# Fitting a minibinder to a sulfur carrier protein

How does a binder grip a surface that mixes oily side chains, bare glycine backbone and negative charge? That is the problem posed by this site on the molybdopterin synthase sulfur carrier subunit from Sphingomonadales. Its strands offer isoleucine and leucine, with glutamates nearby and a glycine-rich tail at the end of the chain.

The target sequence: MATKLIFLGRLEDLAGRAEDEMSPKAPLDWKGILEWLGDWYSSDLVDAVDGHRVKIAVNGALVADKSGIVVGDGDEIAFLPPVSGG

The starting design, a helical minibinder of 94 residues: SSPEDQRNMQAIEEVLPLARAKAEEFPLAIAARMQLGIDAAERIGDPNTAGAVRRLNRSVERIQNPAMPRADKVRELQDAIDLLARVLDRLRAN

Backbone model:
């Protein structure tokens, strides 16, 4: 029973993989997600996903405010690279 | 067209290759990426694409429904990617 992580585009390159899985004992908030990523991934990836330009989606829905994210069993969180538009 | 419209058209263009490449593998993540392109098309607000943009929003909503089987999500998503590409072509023709 797990939470799936998806890394797209250059975030896949930074992570070294397109997907991973967390098995938290309780739901994780954004701070908990960042701490988990810090345990297993480079600081470059953590800084990128915490940055303003990377968007986050939970179960296919874009999230407006990262600080409100909570994920648990059966959830999918995706880390989306920025689109340039100017 | 305005510099803002050009930036939005570029955002749509950037969504498409990654969406095509990963739609089968990660349909939910790609539905979210599609929303970035759909929102850009919506910001342009061209009446000649408004119906297609509404259809795209409905497709993403259906894909987000946990009850939709995965194979159906992938098929709907692939059709949505093609439609967004046609929206971009239309926007650039104006």
């Amino acid at each position: 029973m797990a939470t799936k992580l998806i890394f797209l585009g250059r975030l896949e390159d930074l992570a070294g993989r397109a997907e991973d899985e967390m098995s938290p004992k309780a739901p994780l908030d954004w701070k908990g997600i960042l701490e988990w990523l810090g345990d297993w991934y480079s600081s470059d990836l953590v800084d990128a996903v915490d940055g303003h330009r990377v968007k986050i989606a939970v179960n296919g829905a874009l999230v407006a405010d990262k600080s409100g994210i909570v994920v648990g069993d059966g959830d999918e969180i995706a880390f989306l690279p920025p689109v340039s538009g100017g | 067209s305005s510099p803002e419209d050009q930036r939005n058209m570029q955002a749509i263009e950037e969504v498409l290759p990654l969406a095509r490449a990963k739609a089968e593998e990660f349909p939910l993540a790609i539905a979210a990426r599609m929303q970035l392109g759909i929102d850009a098309a919506e910001r342009i607000g061209d009446p000649n694409t408004a119906g297609a943009v509404r259809r795209l929003n409905r497709s993403v909503e259906r894909i987000q429904n946990p009850a939709m089987p995965r194979a159906d999500k992938v098929r709907e998503l692939q059709d949505a990617i093609d439609l967004l590409a046609r929206v971009l072509d239309r926007l650039r023709a104006n």

Each mutant is made from the best design so far and compared with it. All structures and binding outcomes here are computational estimates, and none has been measured.

## 1. What does L28→P do in helix 2?

It is predicted to weaken binding sharply. The binder's L28 rests against target N59, G60 and E76, whereas the mutant cannot be placed reliably on the target. Proline has less reach and no backbone NH, so it may disturb both the packing and the helix.

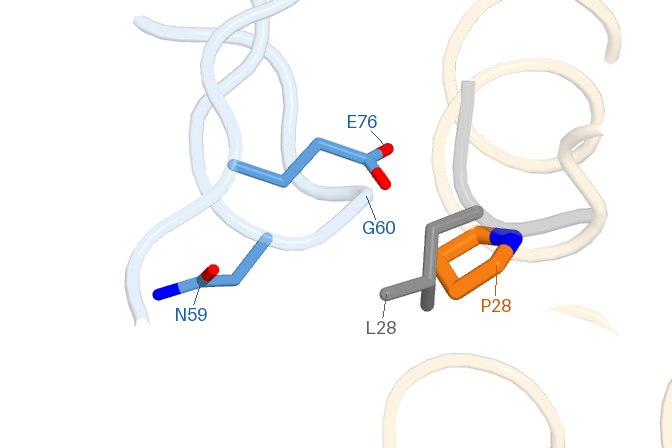
L28→P laid onto the earlier pose, with the old side chain gray, the new one orange and target N59, G60 and E76 blue. In every panel, a dashed line is a polar contact in that particular model; a bond that most other predictions lack is treated as absent in the text.

## 2. How does L18→F fare in helix 1?

Predicted binding falls steeply. Both side chains meet target L8 and G9, but binder I30 loses its contact with target L8, even as binder R33 gains a hydrogen bond to the backbone of target P81. The larger ring may unsettle neighboring packing.

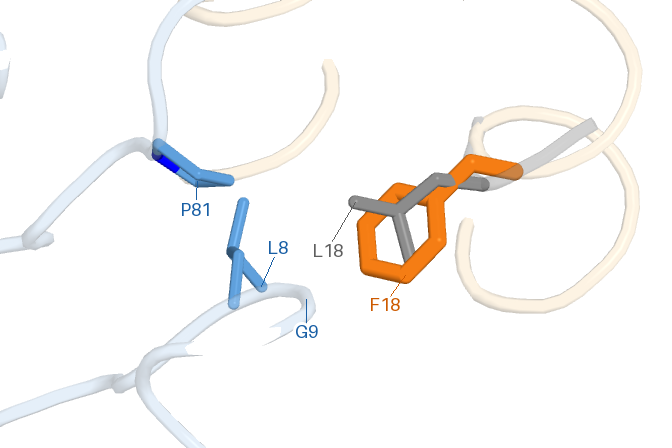
L18→F beside target L8, G9 and P81.

## 3. What follows from A29→Q?

This swap is predicted to diminish binding greatly. In helix 2, binder A29 touches target I6 and hydrogen bonds through its backbone to target E76. With glutamine, no dependable bound arrangement emerges, suggesting that this close approach leaves little room for a long side chain.

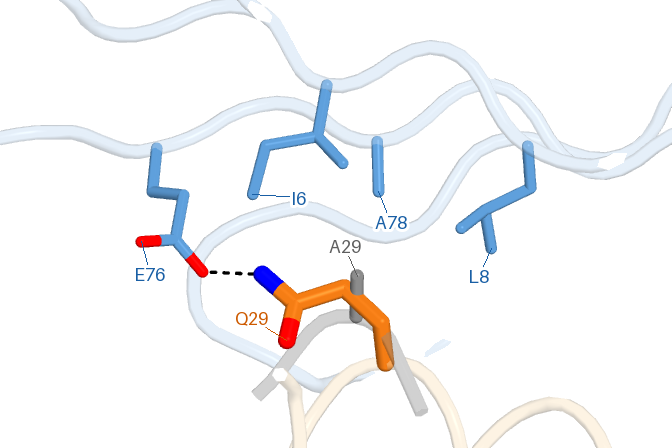
A29→Q among target I6, L8, E76 and A78.

## 4. What about R7→V, E14→K, A32→Q and D39→L together?

The combination is predicted to weaken binding severely, and its placement is uncertain. Beforehand, binder R7 touches target G85 and G86, E14 hydrogen bonds to target S84, A32 sits against target G60, and D39 grazes target L62. Lost hydrogen bonds or crowding could be responsible, but no single swap can be blamed.

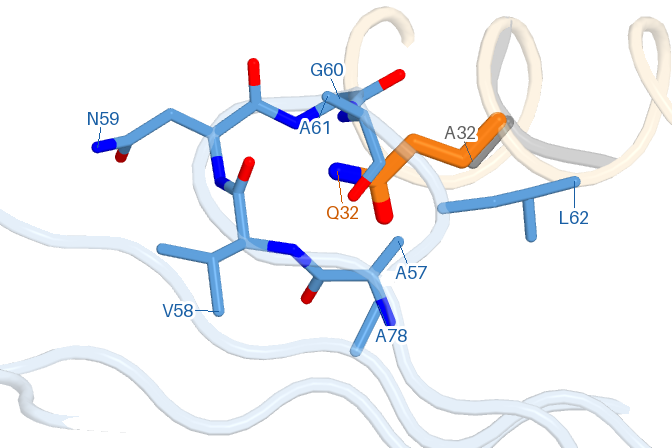
A32→Q laid onto the earlier pose, near target N59, G60, A61 and L62.

## 5. What happens with R7→T?

Threonine is predicted to strengthen binding. This helix 1 position trades contact with target G85 and G86 for target S84. Binder L36 gains target V83, while E14 keeps its hydrogen bonds to target S84 but loses its packing there. A short side chain may be cheaper to hold still than arginine against a glycine tail. T7 is carried forward.

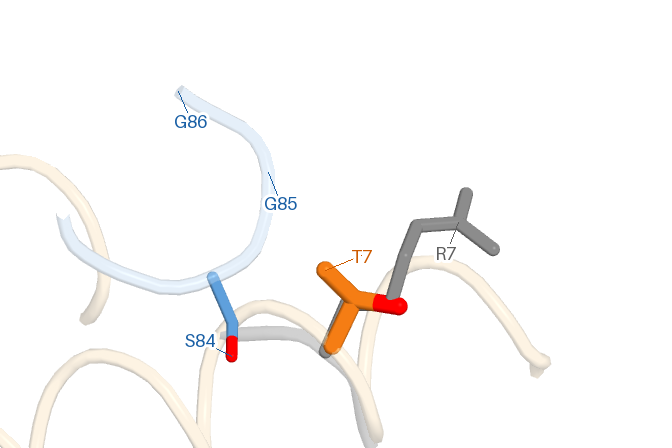
R7→T alongside target S84, G85 and G86.

## 6. How does F26→L affect the binder?

It is predicted to diminish binding substantially. From the loop before helix 2, binder F26 spans target I6, A18 and E19, while leucine reaches only I6. The ring's breadth seems to matter, and a new contact between binder A11 and target S84 does not compensate.

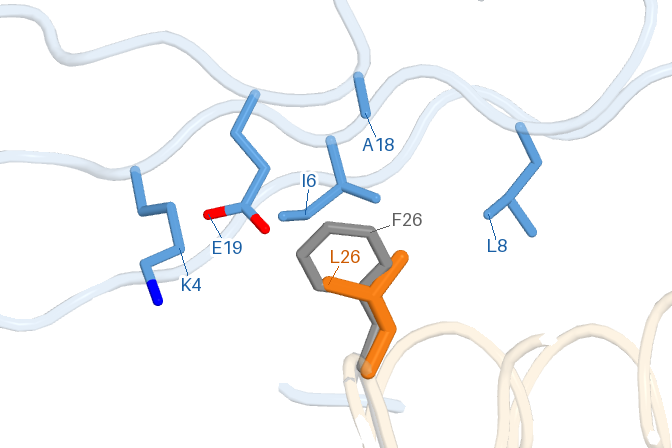
F26→L near target I6, A18 and E19.

## 7. What does reversing a charge with E25→R do?

The reversal is predicted to boost binding. In helix 1, binder E25 lies close to target E19, pairing two negative charges. Arginine replaces that likely repulsion with a salt bridge. R25 joins T7 in the best design so far.

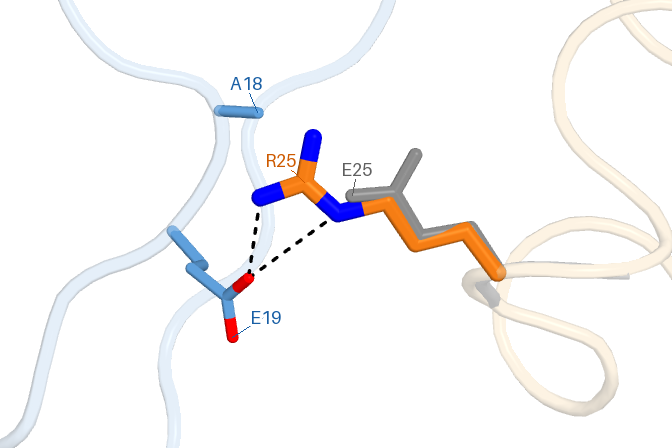
E25→R beside target A18 and E19.

## 8. How does L36→F play out in helix 2?

The mutant is predicted to weaken binding. Phenylalanine keeps leucine's contacts with target L62 and V83 and adds target K55 and L80. Binder R33 also engages target P81, but T7 leaves target S84. With so much gained, the contacts do not clearly explain the decline.

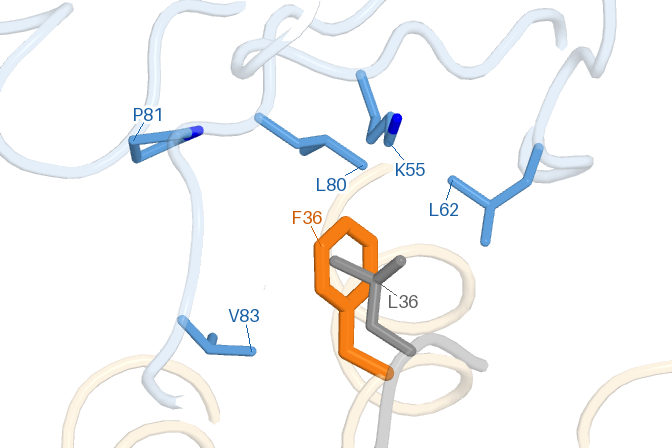
L36→F among target K55, L62, L80, P81 and V83.

## 9. What comes of I30→M?

Predicted binding diminishes. Either side chain reaches target L8 from helix 2, but with methionine, binder L18 loses its hold on that residue. This mirrors mutant 2 and suggests that binder positions 18 and 30 fit around target L8 as a pair.

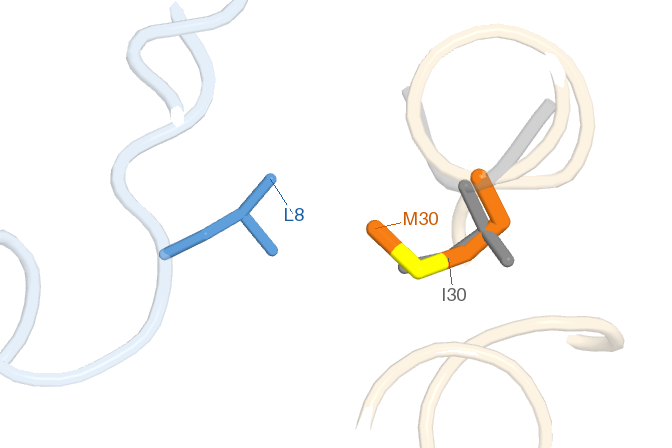
I30→M next to target L8.

## 10. What do A11→T, R25→S, A29→T and R33→H do?

Together they are predicted to weaken binding. Binder T11 adds a hydrogen bond to the backbone of target G85, T29 adds target L8 and A78, and H33 settles against target L8, L80 and P81. However, S25 gives up the salt bridge to target E19, and binder Q64 loses target A61. Those losses may outweigh the gains.

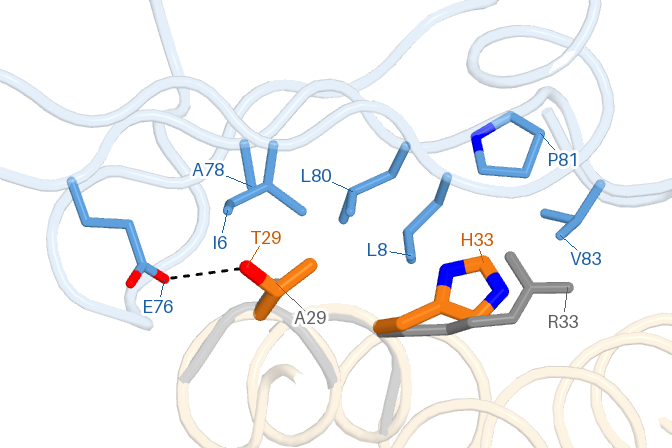
A29→T and R33→H with target I6, L8, E76, A78, L80 and P81.

## 11. How about E14→W, I30→L, D39→P and Q64→I?

A large drop in binding is predicted. Binder W14 touches target G9 but forfeits the hydrogen bonds to target S84, and I64 cannot hydrogen bond to target G60 as glutamine does. Binder L30 and L18 both lose target L8, while P39 may distort helix 2. Any of these could contribute.

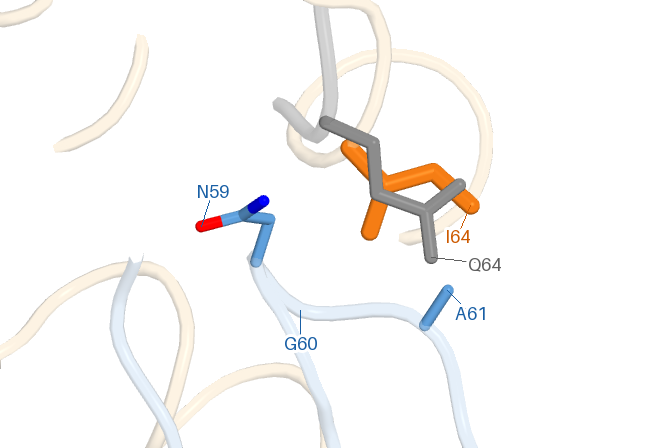
Q64→I near target N59, G60 and A61.

## 12. Where do L18→Q, R25→N, A29→W and L36→E lead?

They are predicted to diminish binding drastically, leaving no trustworthy model of the complex. The binder loses the leucines facing target L8 and L62, along with the charge paired with target E19. Tryptophan also brings bulk to the close approach at target I6. Their separate effects remain unknown.

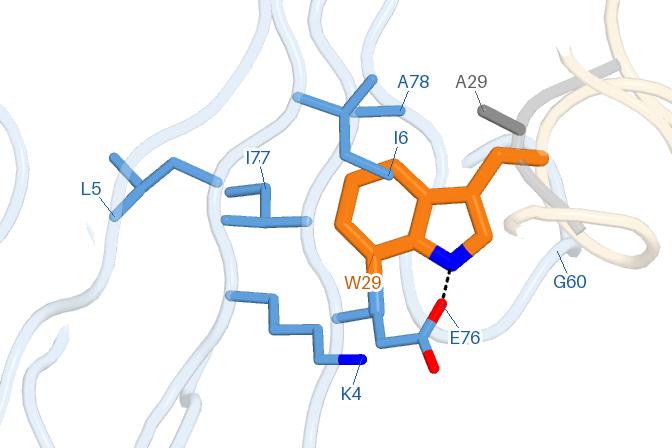
A29→W near target I6, G60, E76 and A78.

## 13. What results from T7→R, N8→K, A11→V and R33→Y?

Predicted binding stays about level. Where binder R33 only skims the surface, Y33 lies against target L8, L80, P81 and V83. Binder V11 adds target G85, and K8 makes no lasting contact. Meanwhile, binder positions 7 and 10 lose target S84, L36 loses target V83, and Q64 loses target A61. Gains and losses may cancel, and the swaps are not kept.

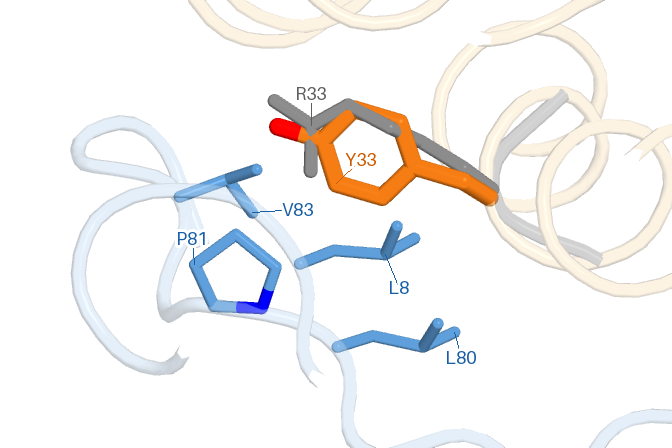
R33→Y among target L8, L80, P81 and V83.

## 14. What is the effect of L28→S?

Serine is predicted to weaken binding greatly. It only brushes target G60 and E76 and loses target N59, while binder A29 loses its backbone hydrogen bond to target E76. Taken with the proline mutant, this suggests that leucine's bulk helps seat this end of helix 2.

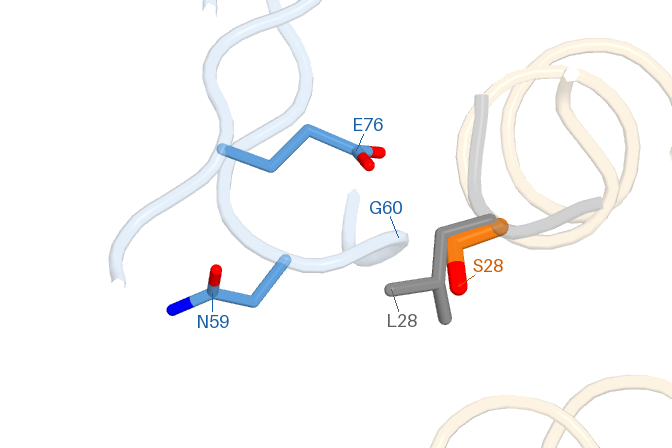
L28→S beside target N59, G60 and E76.

## 15. How do R33→Y, A41→V, Q64→R and K73→R fare?

This set is predicted to boost binding. Binder Y33 again covers target L8, L80, P81 and V83, and L36 gains target K55. In helix 3, R64 stays against target G60 and A61 without glutamine's hydrogen bond. Binder V41 and R73 make no persistent target contact.

An aromatic ring plausibly suits the nonpolar patch, but no mutant tests tyrosine alone, and mutant 13 includes it without a net gain. All four swaps are carried forward.

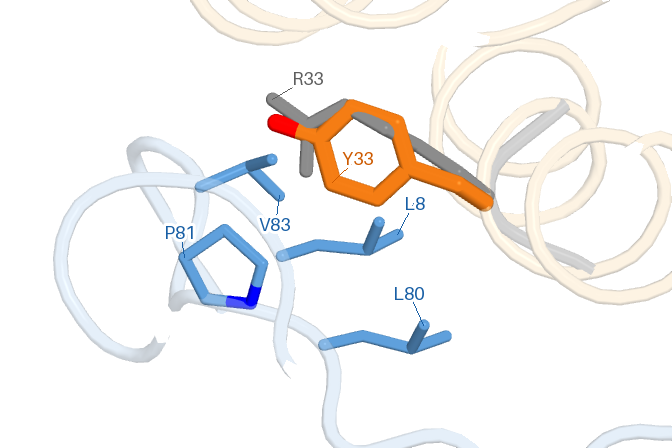
R33→Y with target L8, L80, P81 and V83.

## 16. What happens with Q10→H, A11→Q, R25→S and A31→Q?

The group is predicted to diminish binding. Binder Q11 and Q31 form hydrogen bonds to the backbones of target S84 and G60, respectively. Yet binder H10 and T7 lose target S84, S25 drops the salt bridge to target E19, and A29 loses its bond to target E76. The new polar contacts apparently fail to repay the lost ones.

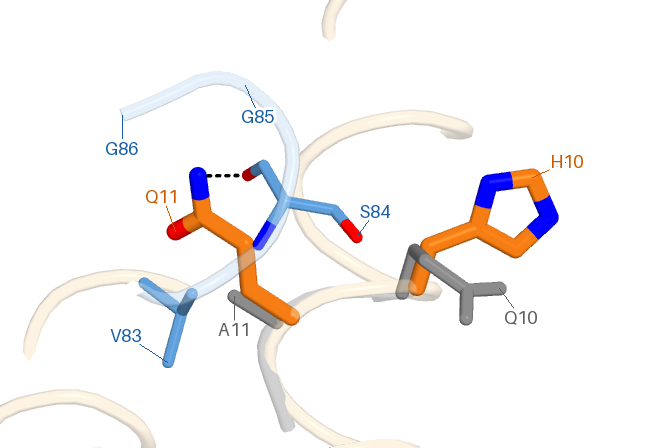
A11→Q and Q10→H alongside target V83, S84, G85 and G86.

## What does this target want from a binder?

The overall best is mutant 15, predicted to bind far more strongly than the start. It carries R7→T, E25→R, R33→Y, A41→V, Q64→R and K73→R.

Its sequence: SSPEDQTNMQAIEEVLPLARAKAERFPLAIAAYMQLGIDAVERIGDPNTAGAVRRLNRSVERIRNPAMPRADRVRELQDAIDLLARVLDRLRAN

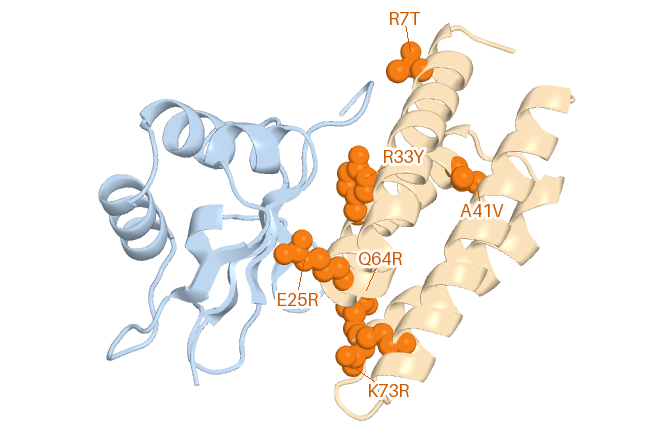
The final complex, with the target pale blue, the binder pale orange and side chains that differ from the start as orange spheres.

The predictions favor a closely fitted nonpolar center: binder L18 and I30 around target L8, aromatic F26 and small A29 against target I6, and L28 against target N59 and G60. Binder L36 and Y33 extend this surface over target L80 and V83, although tyrosine is supported only as part of a group.

Around that center, they favor a positive side chain at binder position 25, facing target E19, and compact threonine at position 7, beside target S84. The best design also retains the hydrogen bonds from binder E14 to target S84 and a salt bridge from binder K22 to target E12, neither tested alone.

The predictions argue against a negative charge facing target E19, smaller side chains at binder positions 26 and 28, a long one at 29, methionine at 30 and phenylalanine at 18 or 36. Judge each added contact by what its neighbors give up.